The target was a molybdenum cofactor biosynthesis protein from an unclassified member of the Chloroflexota, and the sequence shown may be only one domain of it.

Target sequence: MINLTASILTISDRSYAGTRPDSAGPKIIELLKTKNIAIINYAIVPDEIDLITKKLSEWINEGSSRIIFTTGGTGFAPRDNTPEATKLVIEKETPGISEYIRKKSAEITPHAILSRGISGISKTTLIINLPGSPKAACESIEFIINVLPHAVELIMEDSNSEKNH

Starting binder, a 72-residue minibinder: MEEVKKEAKKALKLLRKNRKEFEKKKKKILKKLYKLLPDNSDAKENIKGFMNKEFDDGHYDQMEVILEQIIQ

Structure prediction before any mutation:
Amino acid sequence: MINLTASILTISDRSYAGTRPDSAGPKIIELLKTKNIAIINYAIVPDEIDLITKKLSEWINEGSSRIIFTTGGTGFAPRDNTPEATKLVIEKETPGISEYIRKKSAEITPHAILSRGISGISKTTLIINLPGSPKAACESIEFIINVLPHAVELIMEDSNSEKNH
Amino acid sequence: MEEVKKEAKKALKLLRKNRKEFEKKKKKILKKLYKLLPDNSDAKENIKGFMNKEFDDGHYDQMEVILEQIIQ
């Protein structure tokens, strides 16, 4: 069994300003710990594309996280730009993950189809956009958790192959 | 052990034991942690928004996560 490592990035103007606590990040971290996934980083950034990309790039280059989960900024609001920021840092899209999250979430509520969340690979890190509500974010993780060890294994096999040449 | 990790451990123990007592000492605790944390750390930025806020249960949950990250 592969021991997974994850970092959690909350995107929220209000949580960054401190006008509301971040409720999604702590719930995600609690869930991941019950799955024996080590938590590497936790941060909050405002709904600003350049700050989101800066933090994602920082963690990708650090190289300690196999997975980065983002929460927030995936809806239709004017400042919801997490997918756009994510596109700027990924090298390969992994649309099946986000499509499956949306499909399974839509079985719970039709509002799930309004999510613009994406996922992709940058270097050896898998980035997955989650919805901003604690409940929806945790449900999304549950839908995909069983494929994540294999996804990470595949990403790491490609990296090792390149280095051996 | 780093001084900031030692202070974060003390703060976390207090937070878990007695939220009311933590609240009384909160500003002093957070100010000290803020001073000790590196300028470019995620934990320092996470604390910045809490300095002058009254905490509800969500703030305490988030603070616990932040303190655990400092300790590790």

Every structure here was computed, and every verdict on binding is a prediction drawn from a modelled interface, not a measurement.

## Ile66Leu with Glu68Leu

The first variant changed two neighbouring positions on the binder's helix 4. Carrying Ile66Leu and Glu68Leu, the binder was probably weaker than the starting design, which remained the incumbent. Ile66 had packed against the target's Tyr42, while Glu68 had formed a salt bridge with the target's Lys33. Leu66 kept no steady contact, and Leu68 only grazed Lys33. An uncharged leucine cannot pair with a lysine, which may explain part of the loss, but the two mutations were not separated.

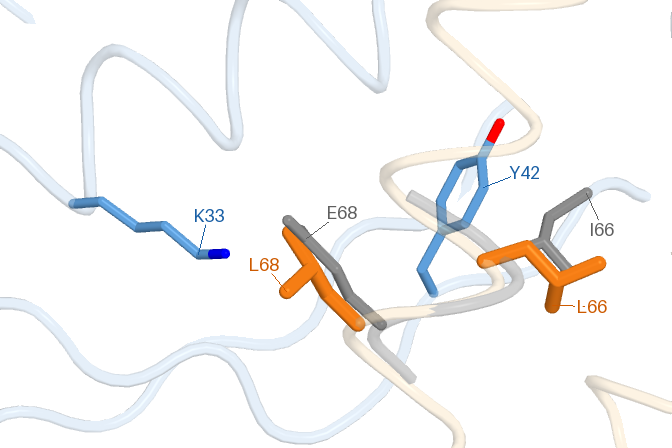
Ile66Leu and Glu68Leu beside the target's Lys33 and Tyr42, with the old side chains in gray, the new ones in orange and the target's residues in blue. These views use one predicted model apiece and draw its polar contacts as dashes; the description keeps to bonds found in a majority of the models.

## Glu45Leu with Gly49Tyr

Both mutations fell on helix 3. The modelled interface of the Glu45Leu and Gly49Tyr variant was likely far worse than the incumbent's, so neither was kept. Glu45 had hydrogen-bonded to and packed on the target's Tyr16, and Gly49 had sat lightly against the target's Ala17 and Gly18. The model could not place the new binder with confidence, so its contacts cannot be read. A bulky tyrosine where glycine had fitted closely may have been too large, though leucine at 45 could also have contributed.

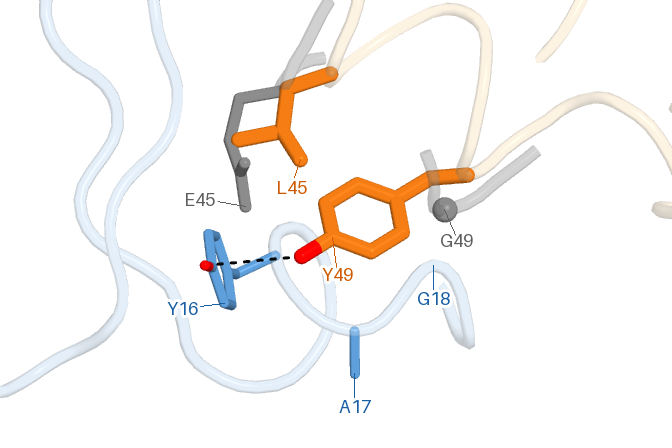
Gly49Tyr and Glu45Leu beside the target's Tyr16, Ala17 and Gly18.

## Gln62Val

All told, the Gln62Val variant was predicted to bind the target about as strongly as the incumbent, and it was not carried forward. On helix 4, Gln62 had packed on the target's Asp22, Pro26 and Tyr42, with hydrogen bonds to Tyr42 and to the backbone of Asp22. Val62 packed instead on Pro26, Ile29 and Tyr42. The pose shifted: the binder's Phe50 gained contact with Asp22, Pro26 and Tyr42, while Asp42, Glu45 and His59 each lost one. Nonpolar packing may have made up for the missing hydrogen bonds.

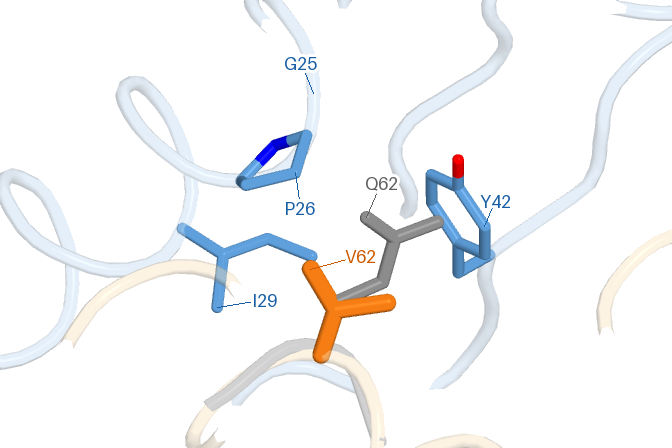
Gln62Val near the target's Gly25, Pro26, Ile29 and Tyr42, with the old binder laid onto the new pose.

## Glu45Arg

Carrying Glu45Arg, the binder was probably no different in strength from the incumbent, which stayed in place. The hydrogen bond from Glu45 to the target's Tyr16 disappeared, but Arg45 still packed on that ring. Reversing the charge therefore seemed tolerable here, perhaps because the long side chain could still cover the tyrosine.

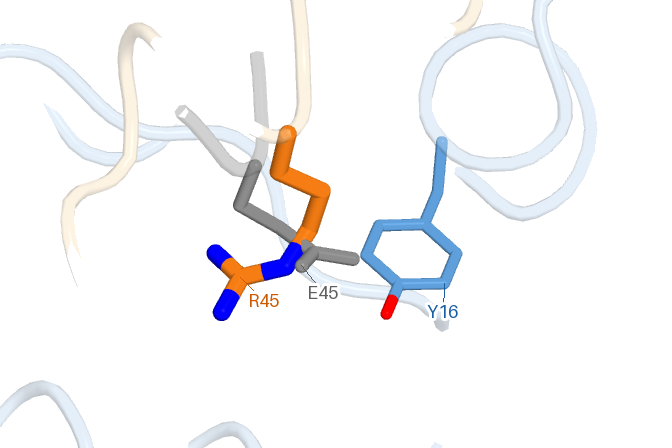
Glu45Arg beside the target's Tyr16.

## Gln62Ile

The modelled interface of the Gln62Ile variant was likely far worse than the incumbent's, and the mutation was dropped. It replaced the same helix 4 glutamine, with its contacts to the target's Asp22, Pro26 and Tyr42, and this time no reliable placement emerged. Isoleucine is nonpolar like valine but one carbon larger, so limited room is a possible reason. Without a trustworthy pose, the contacts cannot confirm it.

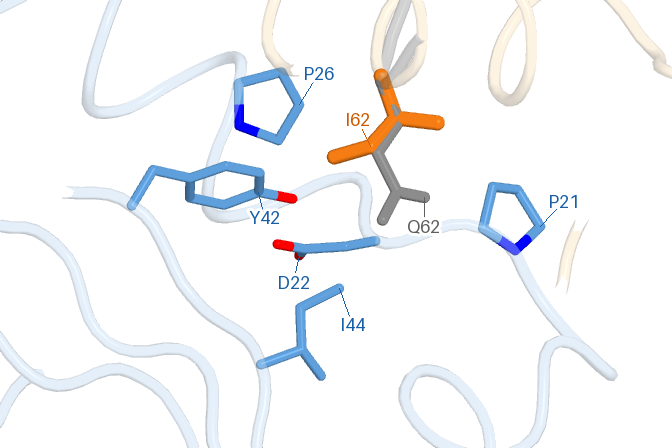
Gln62Ile near the target's Pro21, Asp22, Pro26, Tyr42 and Ile44, with the variant laid onto the earlier design's pose.

## Asp42Glu with Gln72Met

All told, the Asp42Glu and Gln72Met variant was predicted to bind the target far more weakly, and the incumbent stood. Asp42, on helix 3, had packed on the target's Ala43, paired with Lys55 and hydrogen-bonded to Trp59, despite lying near the like-charged Glu58. Gln72, at the binder's tail, had hydrogen-bonded to the backbone of Ile40. The new pose was too uncertain to interpret. Glutamate keeps the charge but is longer, and methionine cannot replace glutamine's side-chain hydrogen bond; either change could have mattered.

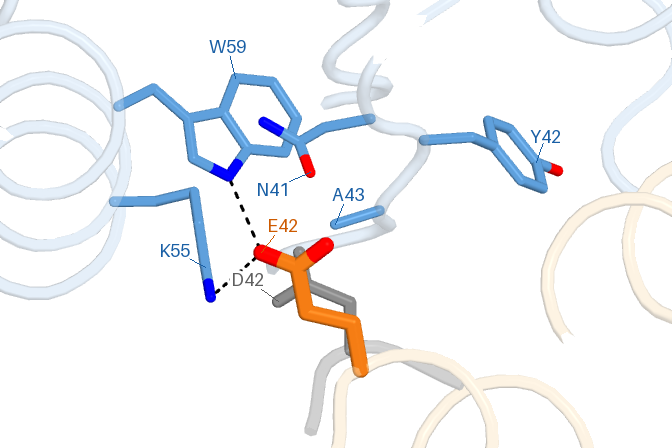
Asp42Glu near the target's Asn41, Tyr42, Ala43, Lys55 and Trp59.

## Gly58Ala

Carrying Gly58Ala, the binder was probably stronger than the incumbent, and this variant took its place. Gly58, on helix 4, had made only slight contact with the target's Pro21; Ala58 packed against it. The added methyl group offers a small nonpolar surface to a nonpolar proline, a plausible source of the gain. The hydrogen bond between the binder's Asp42 and the target's Trp59 was lost, evidently without cancelling the predicted benefit. Ala58 was carried forward.

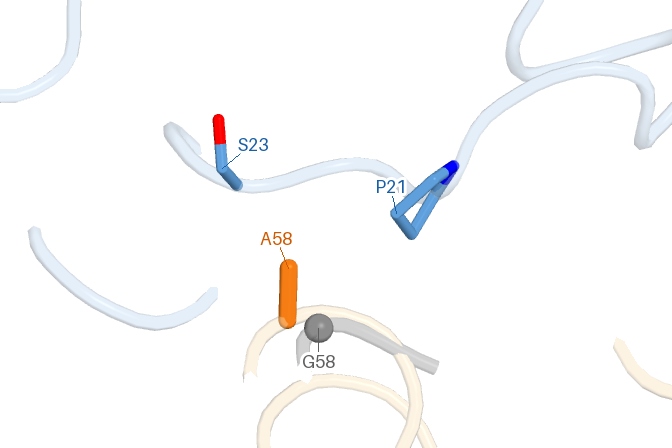
Gly58Ala beside the target's Pro21 and Ser23.

## Gln69Glu

The modelled interface of the Gln69Glu variant was likely far worse than the incumbent's, so Gln69 was retained. This helix 4 side chain had hydrogen-bonded to the backbone of the target's Tyr42. Glu69 lost that bond and touched Asn41 and Tyr42 only lightly. The two side chains are similar in size, so the cost probably came from exchanging a neutral amide for a negative charge.

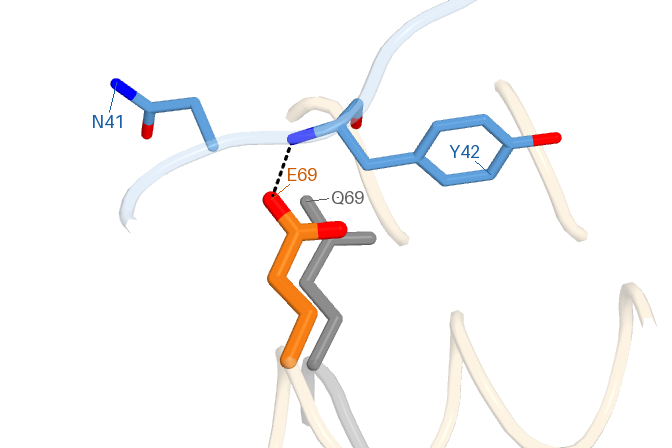
Gln69Glu beside the target's Asn41 and Tyr42.

## Glu45Asp

All told, the Glu45Asp variant was predicted to bind the target no differently, and the incumbent was unchanged. Asp45 kept the negative charge but lost both the packing and the hydrogen bond to the target's Tyr16, probably because its side chain is shorter. That the prediction held steady suggests that Glu45's contacts had been adding little.

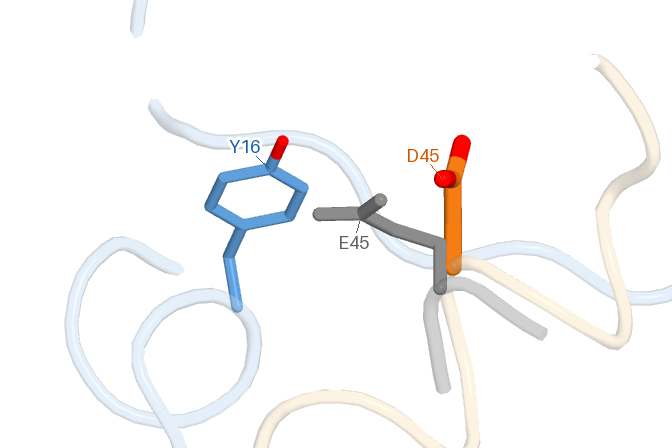
Glu45Asp beside the target's Tyr16.

## Asp42Val

Carrying Asp42Val, the binder was probably weaker than the incumbent, and the mutation was not kept. Val42 still packed on the target's Ala43, but the salt bridge from Asp42 to Lys55 was gone. Elsewhere, the binder's Gln69 gained packing on Asn41 and Tyr42. With the packing on Ala43 preserved, the missing negative charge is the likeliest reason for the decline.

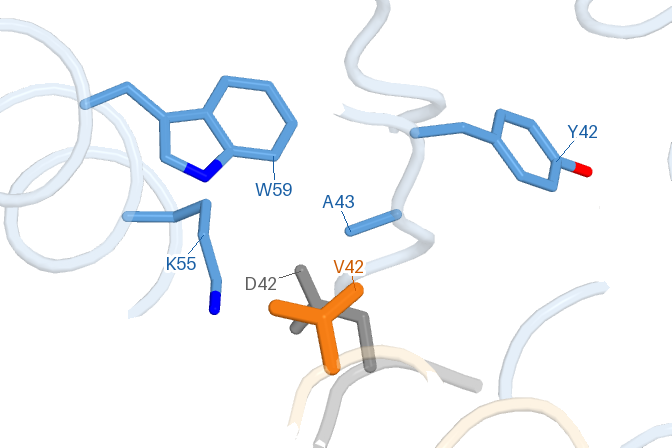
Asp42Val near the target's Tyr42, Ala43, Lys55 and Trp59.

## Lys53Arg with Gln62Glu

The modelled interface of the Lys53Arg and Gln62Glu variant was likely far worse than the incumbent's, and both mutations were discarded. In the loop before helix 4, Arg53 actually gained contact, packing on the target's Gly18 and hydrogen-bonding to its backbone. Glu62 kept all of Gln62's contacts but brought a negative charge close to the target's Asp22. Repulsion between those like charges is a reasonable suspect, although the mutations were not tested apart.

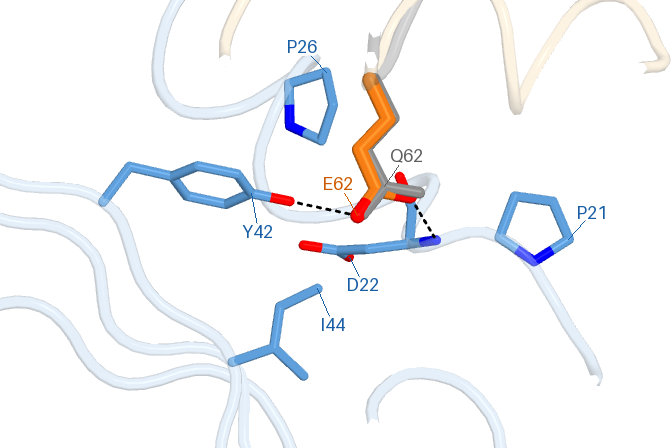
Gln62Glu near the target's Pro21, Asp22, Pro26, Tyr42 and Ile44.

## Asp42Glu with Glu68His

All told, the Asp42Glu and Glu68His variant was predicted to bind the target far more weakly, leaving the incumbent in place. Asp42 had paired with the target's Lys55, and Glu68 with its Lys33. No dependable pose was found for the replacements. Histidine lacks glutamate's negative charge, so the pairing with Lys33 was probably compromised, but the lengthened acid at 42 may have done harm too.

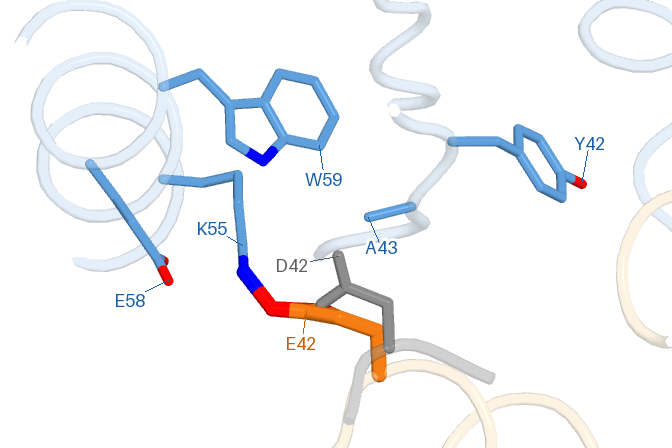
Asp42Glu near the target's Tyr42, Ala43, Lys55, Glu58 and Trp59.

## Asp56Glu with Gln62Gly

Carrying Asp56Glu and Gln62Gly, the binder was probably far weaker than the incumbent, which was kept. Asp56, in the loop before helix 4, had only brushed the target's Pro21, and Glu56 made no lasting contact. Gly62 barely met Pro26 and Ile29. The pose shifted, giving the binder's Asn46 and Lys48 new contacts but costing Glu45, Ala58 and His59 theirs. Glycine has no side chain to pack with and tends to loosen helices, a likely but unisolated cause.

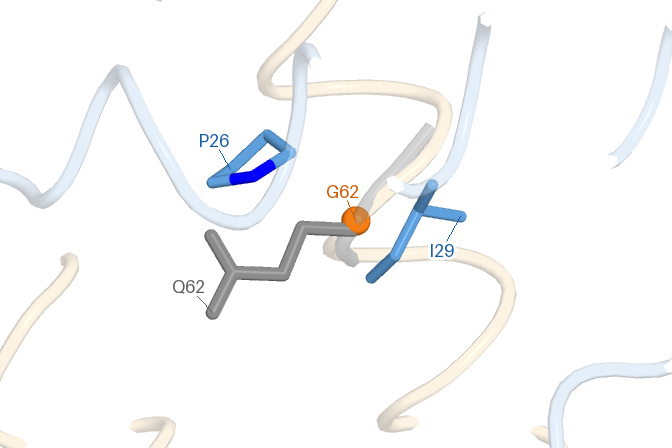
Gln62Gly beside the target's Pro26 and Ile29, with the old binder laid onto the new pose.

## Glu45Arg with Gln62Ala

The modelled interface of the Glu45Arg and Gln62Ala variant was likely far better than the incumbent's, so both mutations joined Ala58 in a new incumbent. Arg45 packed on the target's Tyr16, while Ala62 gave up Gln62's hydrogen bonds and packed only on Pro26. As the pose shifted, Asn46 packed on Tyr42, and Lys48 packed on Gly18 and hydrogen-bonded to the backbone of Ala17. Ala58, His59 and Val65 each lost a contact. Alanine's small size may have allowed the closer fit at Asn46 and Lys48, but Gln62Ala was never tested alone.

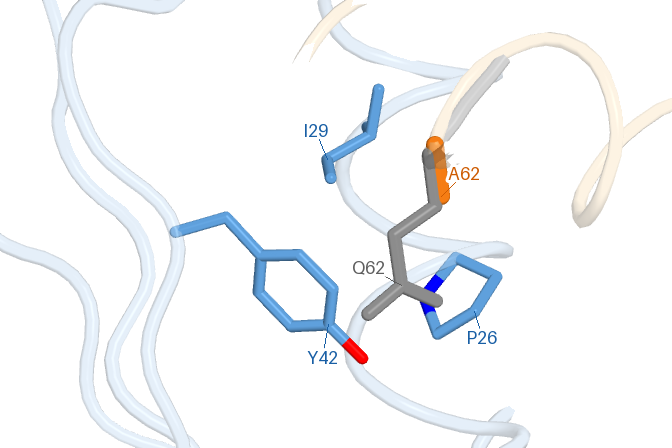
Gln62Ala near the target's Pro26, Ile29 and Tyr42, with the old binder laid onto the new pose.

## Lys9Arg with Ile66Val

All told, the Lys9Arg and Ile66Val variant was predicted to bind the target more weakly, and the incumbent was retained. Position 9, on helix 1, touched nothing on the target before or after. Val66 still packed on the target's Tyr42, but Phe50 moved from Pro21 and Asp22 to Pro26, and His59 lost its hydrogen bond to the backbone of Asp22. Valine's smaller side chain may fill the site less well, though the contacts do not settle the matter.

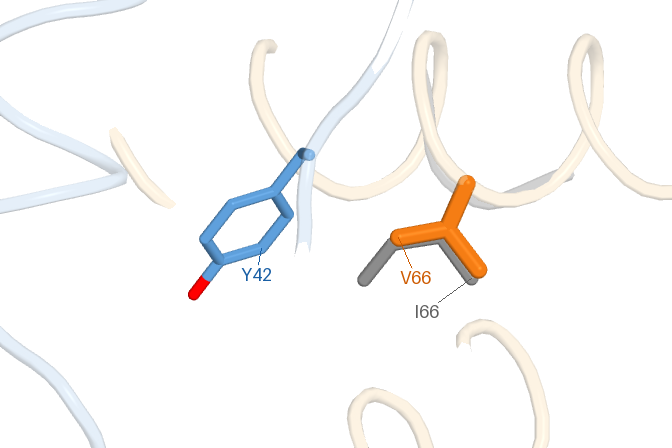
Ile66Val beside the target's Tyr42.

## Asp57Glu with Val65Gly

Carrying Asp57Glu and Val65Gly, the binder was probably far weaker than the incumbent, so neither mutation was adopted. Both lie on helix 4. Asp57 had sat near the like-charged Glu30 of the target, and Val65 had packed on Ile29 and Ile39. The model gave no pose firm enough to examine. Removing a nonpolar side chain that faced two isoleucines is the likelier fault, but Asp57Glu cannot be excluded.

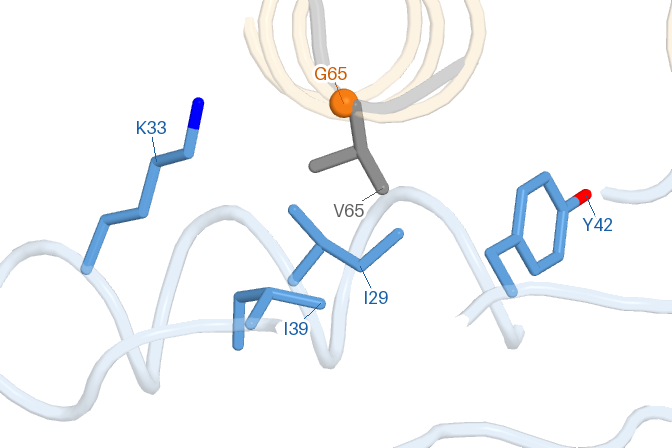
Val65Gly near the target's Ile29, Lys33, Ile39 and Tyr42, with the variant laid onto the earlier design's pose.

## What this target wants from a binder

The best design overall carried Glu45Arg, Gly58Ala and Gln62Ala, and was predicted to bind far more strongly than the starting one.

Final binder sequence: MEEVKKEAKKALKLLRKNRKEFEKKKKKILKKLYKLLPDNSDAKRNIKGFMNKEFDDAHYDAMEVILEQIIQ

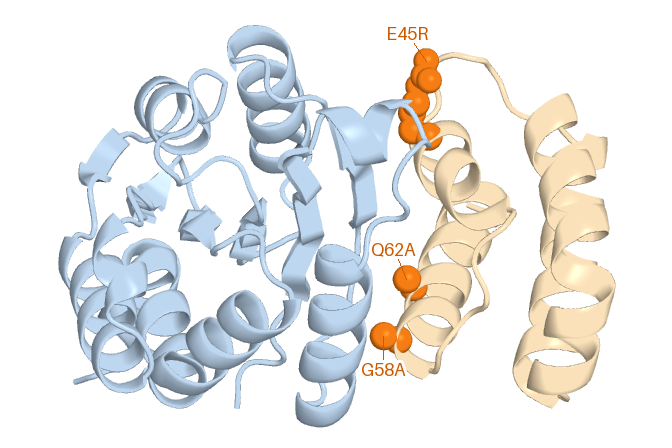
The whole final complex, with the target in pale blue, the binder in pale orange and the side chains that differ from the start as orange spheres.

The predictions favor small nonpolar side chains where helix 4 meets the target's Pro21 and Pro26. Alanine helped at 58. At 62 it appeared in the best design, though only alongside Glu45Arg; valine was neutral there, while isoleucine, and glutamate or glycine in paired variants, fared badly. Nearby, Val65 and Ile66 supply nonpolar packing against Ile29, Ile39 and Tyr42, and no replacement tried at either position helped.

Polar positions need more exact chemistry. Asp42 is favored opposite Lys55: valine weakened the prediction, and both variants with glutamate failed, though each carried a second mutation. Gln69 should stay neutral to hold the backbone of Tyr42. An acid at 68 may help near Lys33, but its replacements were never isolated. Asn46 and Lys48 also serve the final interface through backbone hydrogen bonds and packing, although neither was varied.

Position 45 is more forgiving, since arginine and aspartate alone each left the prediction level. What the predictions advise against is added negative charge near Asp22 or Tyr42, lost nonpolar packing along helix 4, and, more tentatively, bulk at position 49.